Designing a nanobody against UPF0235 protein HN682_03130

This site on UPF0235 protein HN682_03130 poses a problem of mixed chemistry. A short stretch running from helix into loop places greasy side chains beside polar and acidic ones, with further charges and a tryptophan nearby. A binder has to cover the nonpolar surface while finding partners for the polar groups it takes out of water.

The target sequence is: MDIRSFFVNDCIKIVVKPNAPKTEVVGWDENKKALRVAVNAVPDKDKANNKLVKFISKQIGENVEIISGSKSREKLIKIKE

The starting nanobody, 117 residues long, is: EVQLVESGGGLVQPGGSLRLSCAASGGTLLDGEVGWFRQAPGKEREFVAAINVRYEYSAYADSVKGRFTISADNSKNTAYLQMNSLKPEDTAVYYCAKRRSRRDYDWGQGTLVTVSS

Predicted complex (target, then binder):
């Protein structure tokens, strides 16, 4: 799945599901206009956030950061300059 | 490469509205990310709004949220920027852009919007 196509202005909204058996893109949520991503991490914000950032960075080949919602299931991620 | 032509700029009083258009030729405008940027005198070009037409997802600069709306009409190969509740600080040349890659855009020549009493 080419998730780069979901970015707008180098940003993507993501809904995280922690405690998953595998880190993977689950799909696009039309109602929330967000990408659903399962993360194989305990629901500890730092651990889940770190895994999410690494996963997205690998998927698109660019470094990314969470710019909003670091303590929320709904996060805004931006490609770093 | 896509050729972009902006239109709809002009002089308007504070509180007024304008609708900008971005018509494309030489290629498809609405198969990816399309945006509007603006540049006021003496300032750097800044992001205003963008739309991912495929997924109907839009993003806006904080300064225009709730006042501006980006949209697209695929049948006319055209993107729009509806600007409401205009303020003097919205005065700028507005540019349409089609994103080709992370740092590469096709740009129009711009349309001037002046908001003044």

All structures and effects on binding described here come from computation, and none has been measured. Numbering runs sequentially along each chain, without an antibody scheme. Target residues are labelled as such, and all others belong to the binder, whose binding loops are CDR1, CDR2 and CDR3. Each variant is made from the working design, the best so far, and compared with it.

The first variant, E56R, reverses the charge of a CDR2 glutamate that only grazes target K33. Computed binding goes down. The model gives no reliable pose, so the new contacts are unknown, although repulsion between the arginine and the target lysine is a possible cause.

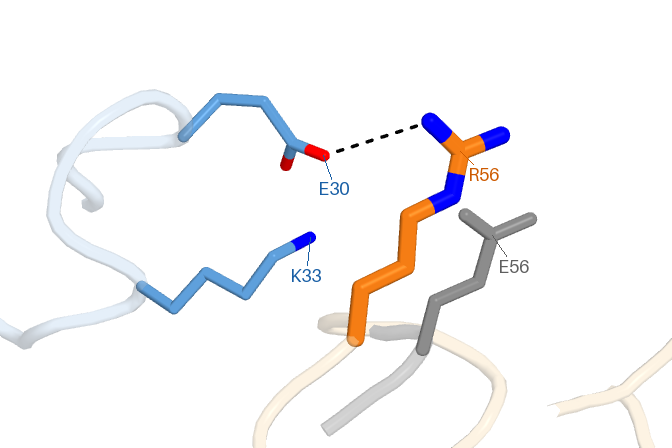
E56R is shown near target E30 and K33, with the old side chain gray, the new one orange and target residues blue. Each close-up shows one of several predicted models, with close polar atoms joined by dashes; the description keeps to bonds found in a majority of the models.

A50T/R102I alters a CDR2 alanine that brushes target V8, along with an arginine in CDR3. R102 forms a salt bridge with target E62, rests against target I79 and hydrogen-bonds to the backbone of target K80, though it lies near the like charge of target R4. The pair is predicted to diminish binding, and the binder cannot be placed with confidence. Isoleucine cannot supply the arginine's polar bonds, but the threonine may share the blame.

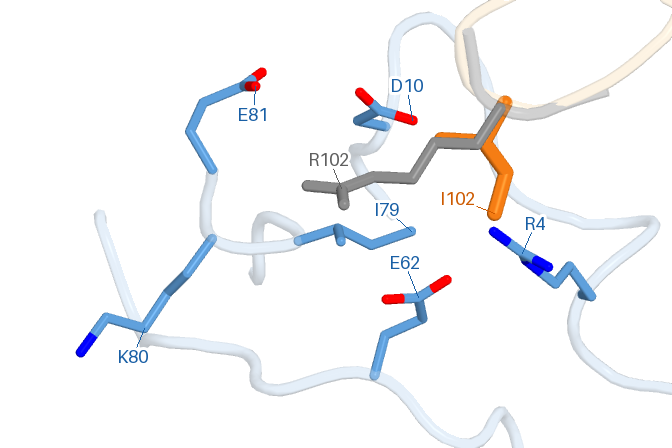
R102I is overlaid on the earlier design's pose, among target R4, D10, E62, I79, K80 and E81.

R99T replaces another CDR3 arginine, the salt-bridge partner of target D10. The modelled interaction gets weaker. No dependable structure emerges, but threonine is short and neutral, so loss of the charge pair is the likely reason.

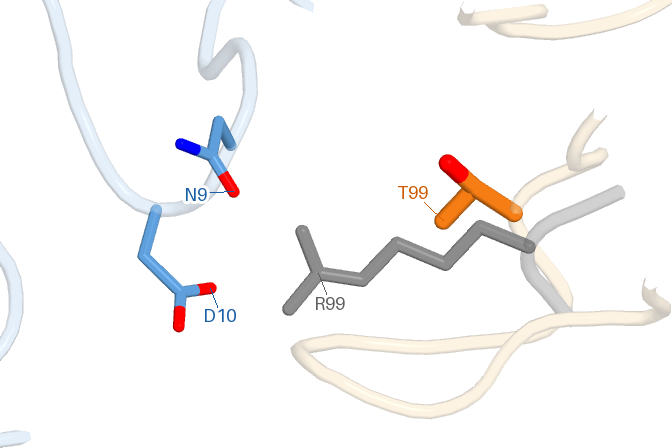
R99T appears beside target N9 and D10.

E33I/Y55N changes CDR1 and CDR2 together. E33 lies against target V8 and hydrogen-bonds to the backbone of target N9, while Y55 covers target S5, F6 and W28. This variant is computed to be unfavorable, and its placement is uncertain. Removing either the carboxylate or the broad aromatic ring could account for that.

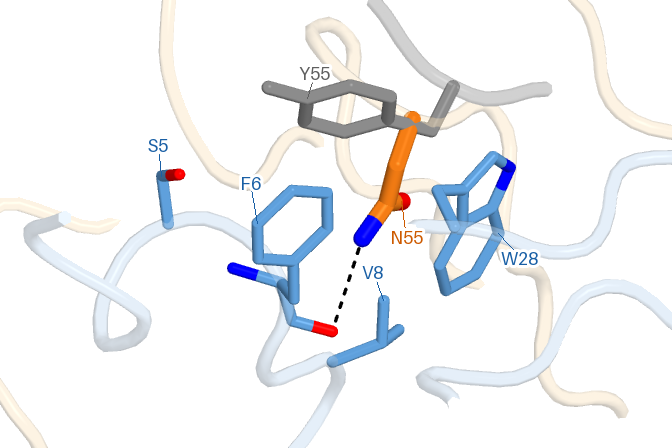
Y55N is drawn with target S5, F6, V8 and W28.

L30F/E56R enlarges a CDR1 leucine that has no lasting target contact and repeats the charge reversal beside target K33. The result is inferior by the score, so the starting sequence remains the working design. With no trustworthy pose, all that can be said is that phenylalanine does not rescue E56R.

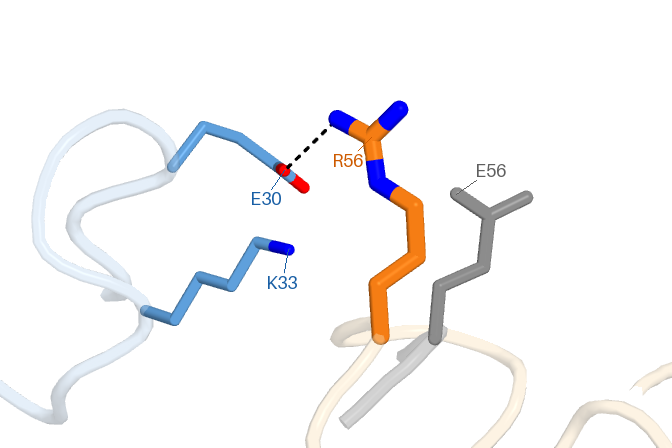
The E56R replacement is seen with target E30 and K33.

Y57N/D104E shrinks a CDR2 tyrosine that leans on target V8 and K33, and lengthens a CDR3 aspartate with no steady partner on the target. Computed binding goes up sharply, and both replacements enter the working design. N57 hydrogen-bonds to the backbone of target F6 and sits against target W28, while E104 still makes no steady contact. Nearby, E56 gains a salt bridge to target K33, and N52 trades packing on target V8 for a hydrogen bond to the backbone of target F7. The smaller polar residue probably lets CDR2 settle against the target's main chain, although its effect is not separated from that of D104E.

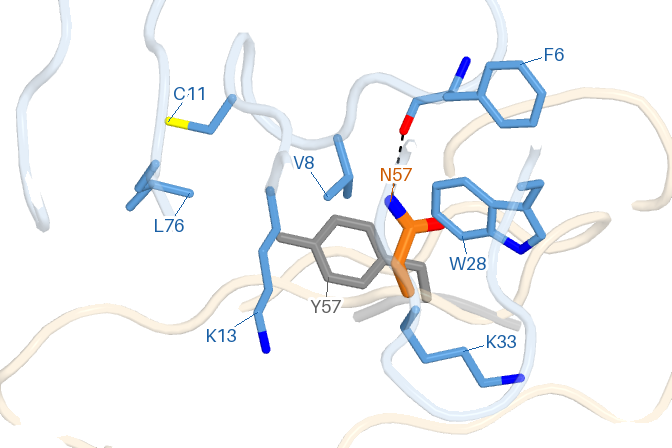
Y57N is shown amid target residues including F6, V8, W28 and K33.

E56G/N57Y removes the glutamate now paired with target K33 and restores tyrosine where asparagine meets target F6 and W28. The modelled interaction gets much weaker, with no well-defined pose. This fits the idea that the new CDR2 contacts matter, though the lost charge, glycine's flexibility and the returning bulk cannot be told apart.

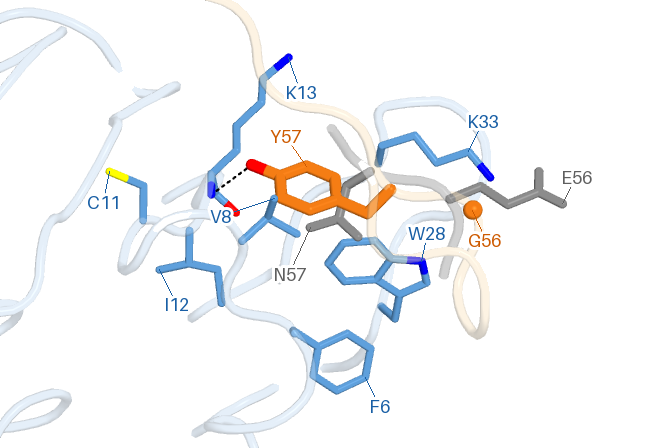
N57Y and E56G appear with target residues including F6, V8, W28 and K33.

S58T/R100L adds a methyl group to a CDR2 serine at the edge of target V8, and puts leucine in place of a CDR3 arginine that has no persistent target contact. Computed binding is essentially unchanged, and the working design stays as it is. T58 still only skims the valine, L100 finds no steady partner, and N52 loses its bond to the backbone of target F7. The replacements could each be neutral, or they could cancel.

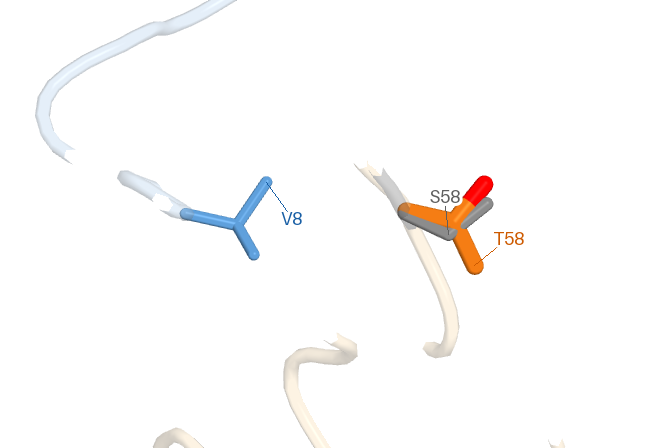
S58T is drawn next to target V8.

A50V/Y55D enlarges the alanine bordering target V8 and substitutes aspartate for the tyrosine lying across target S5, F6 and W28. The combination is computed to be strongly unfavorable and yields no convincing complex. A small charged group is probably a poor match for that aromatic patch, and crowding by the new valine may add to the cost.

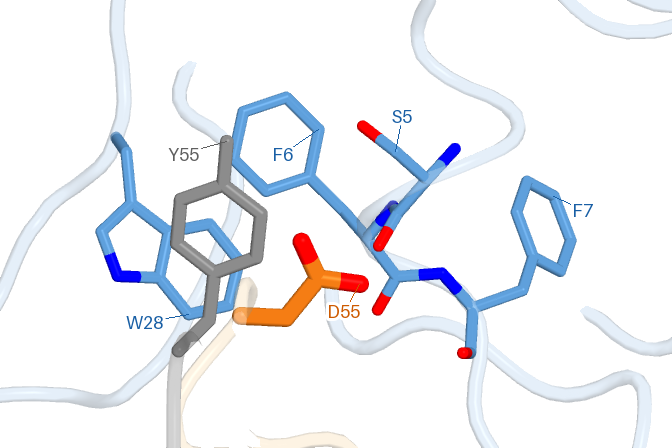
Y55D is superimposed on the earlier design's pose, with target S5, F6, F7 and W28.

R99K/R102N changes the arginines that now share target D10, with R102 also engaging target E62, I79 and the K80 backbone. Computed binding goes down steeply. K99 keeps its salt bridge and A59 gains packing against target V8, but N102 hardly reaches target D10 and E62. The contacts point to position 102 as the larger loss, without proving lysine harmless at 99.

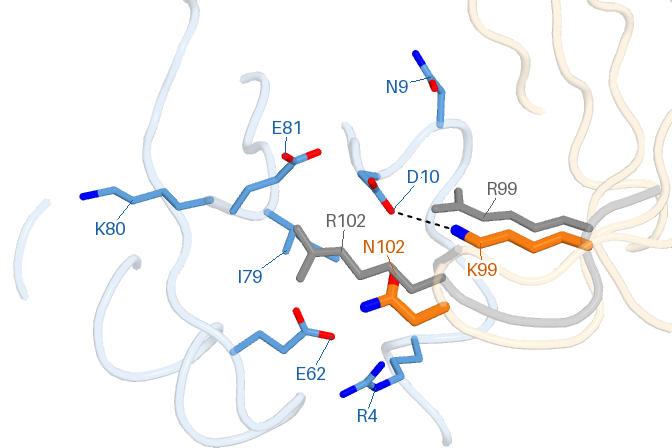
R102N and R99K are shown with target R4, N9, D10, E62, I79, K80 and E81.

Y55R changes only the tyrosine over target S5, F6 and W28. It is predicted to diminish binding greatly. Arginine hydrogen-bonds to target S5 and still lies along target S5 and F6, but it no longer packs against the tryptophan. Other contacts shift too: salt bridges from E56 to target K33 and from R103 to target E81 disappear, as does the bond from N52 to target F7, and E56 comes near the like charge of target E30. The ring seems to help seat the wider interface as well as cover its own patch.

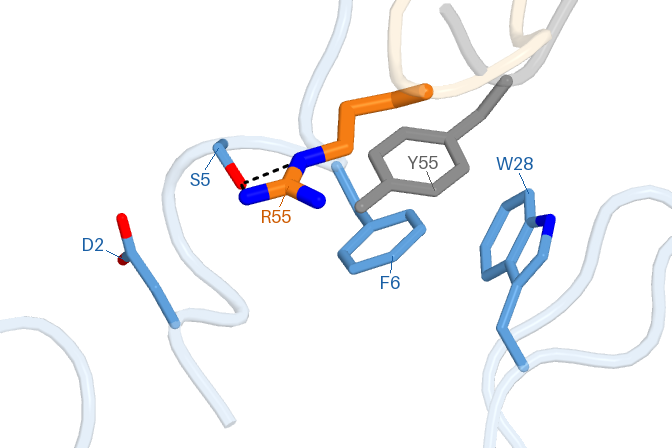
Y55R appears with target D2, S5, F6 and W28.

E33G strips away the CDR1 side chain that touches target V8 and bonds to the backbone of target N9. By the score, the variant is far inferior. Its pose is unresolved, but glycine can offer neither side-chain contact and may also loosen the loop.

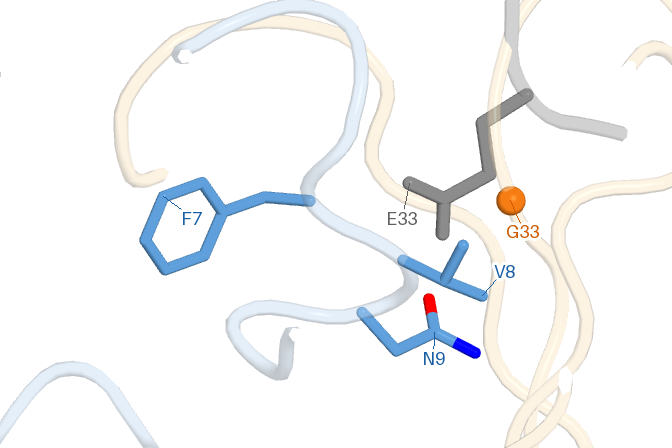
E33G is drawn beside target F7, V8 and N9.

R102P puts proline in place of the arginine that reaches target D10, E62, I79 and K80. The modelled interaction gets weaker. Proline packs only against target R4, and R103 loses its salt bridge to target E81. Relief from the nearby positive charge apparently does not repay the loss of the arginine's bonds.

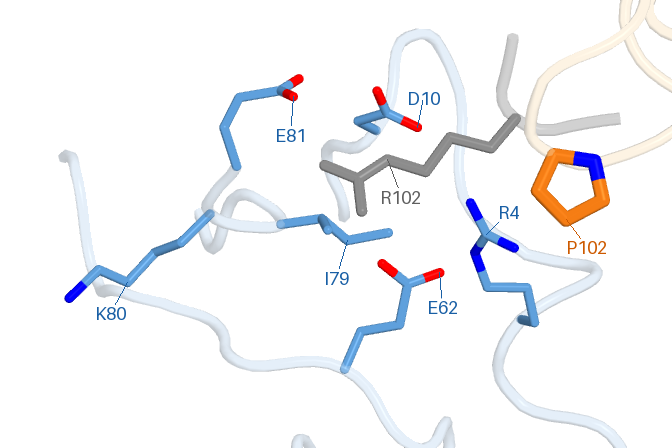
R102P is shown among target R4, D10, E62, I79, K80 and E81.

S58G/A59K alters neighboring CDR2 residues, both in light contact with target V8 and the alanine also with target N9. Computed binding goes down a long way, and no pose is credible. Lysine may be too large for this spot, or glycine may make the segment too mobile.

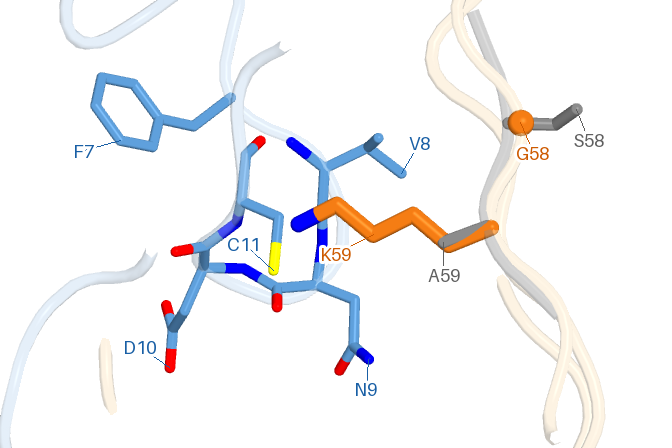
A59K and S58G are laid onto the earlier design's pose, alongside target F7, V8, N9, D10 and C11.

S58T is next made alone, at the serine that skims target V8. It is predicted to boost binding and joins the working design. Threonine touches the valine just as lightly, so the contacts do not explain the gain, though its branched side chain might steady the backbone. The earlier tie for S58T/R100L now suggests that R100L carries a cost.

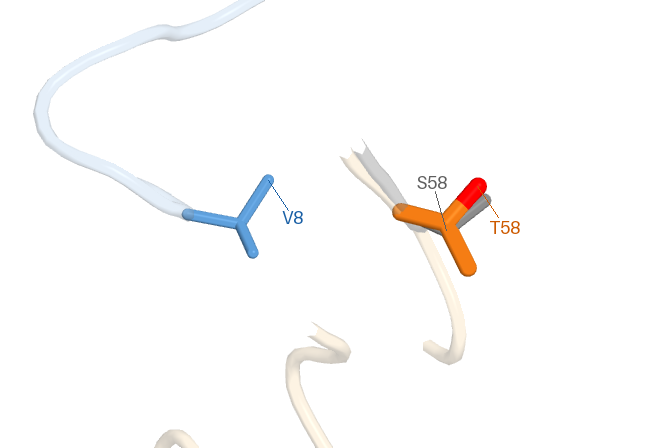
The lone S58T replacement is seen beside target V8.

E56R/A59D reverses the charge paired with target K33 and places an acid at the alanine bordering target V8 and N9. The modelled interaction gets stronger, and both replacements are kept. R56 makes only glancing contact with the lysine, while D59 hydrogen-bonds to target N9 and packs against it. Since E56R is unfavorable in the starting design, D59 is the likelier source of the gain, but it is never tested alone and the background has changed.

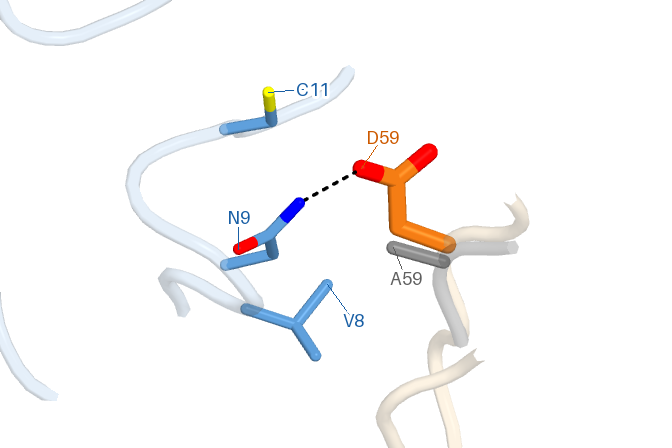
A59D is shown with target V8, N9 and C11.

The best design overall carries E56R/Y57N/S58T/A59D/D104E. Its computed binding is far stronger than that of the start, and its interface is predicted with confidence.

Its sequence is: EVQLVESGGGLVQPGGSLRLSCAASGGTLLDGEVGWFRQAPGKEREFVAAINVRYRNTDYADSVKGRFTISADNSKNTAYLQMNSLKPEDTAVYYCAKRRSRREYDWGQGTLVTVSS

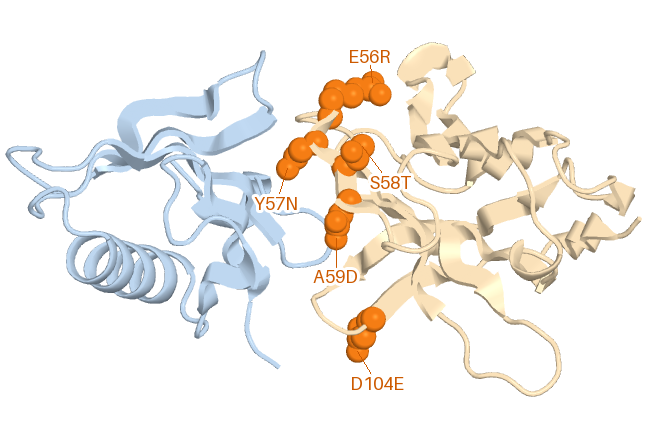
The whole final complex shows the target in pale blue and the binder in pale orange, with side chains that differ from the start as orange spheres.

The predictions favor a binder that follows the target's main chain from S5 to N9 with polar side chains. E33 bonds to the backbone of target N9, N52 to that of target S5 and F7, and N57 to that of target F6, and each also packs against target V8. Around them, the favored residues are an aromatic tyrosine at 55 over target F6 and W28, threonine at 58 and, with less certainty, aspartate at 59, which meets target N9 alongside framework F47. In CDR3, the predictions favor long, positive arginines at 99 and 102 for target D10, with R102 also reaching target E62, I79 and the K80 backbone.

They argue most directly against removing the side chain at 33, exchanging the ring at 55 for arginine, and putting short neutral residues at 99 or 102. Tyrosine at 57, lysine at 59, larger residues at 50 and glycine at 56 or 58 also look unfavorable, though that evidence comes from paired replacements. The preferred charge at 56 remains unsettled and is best judged together with its CDR2 neighbors.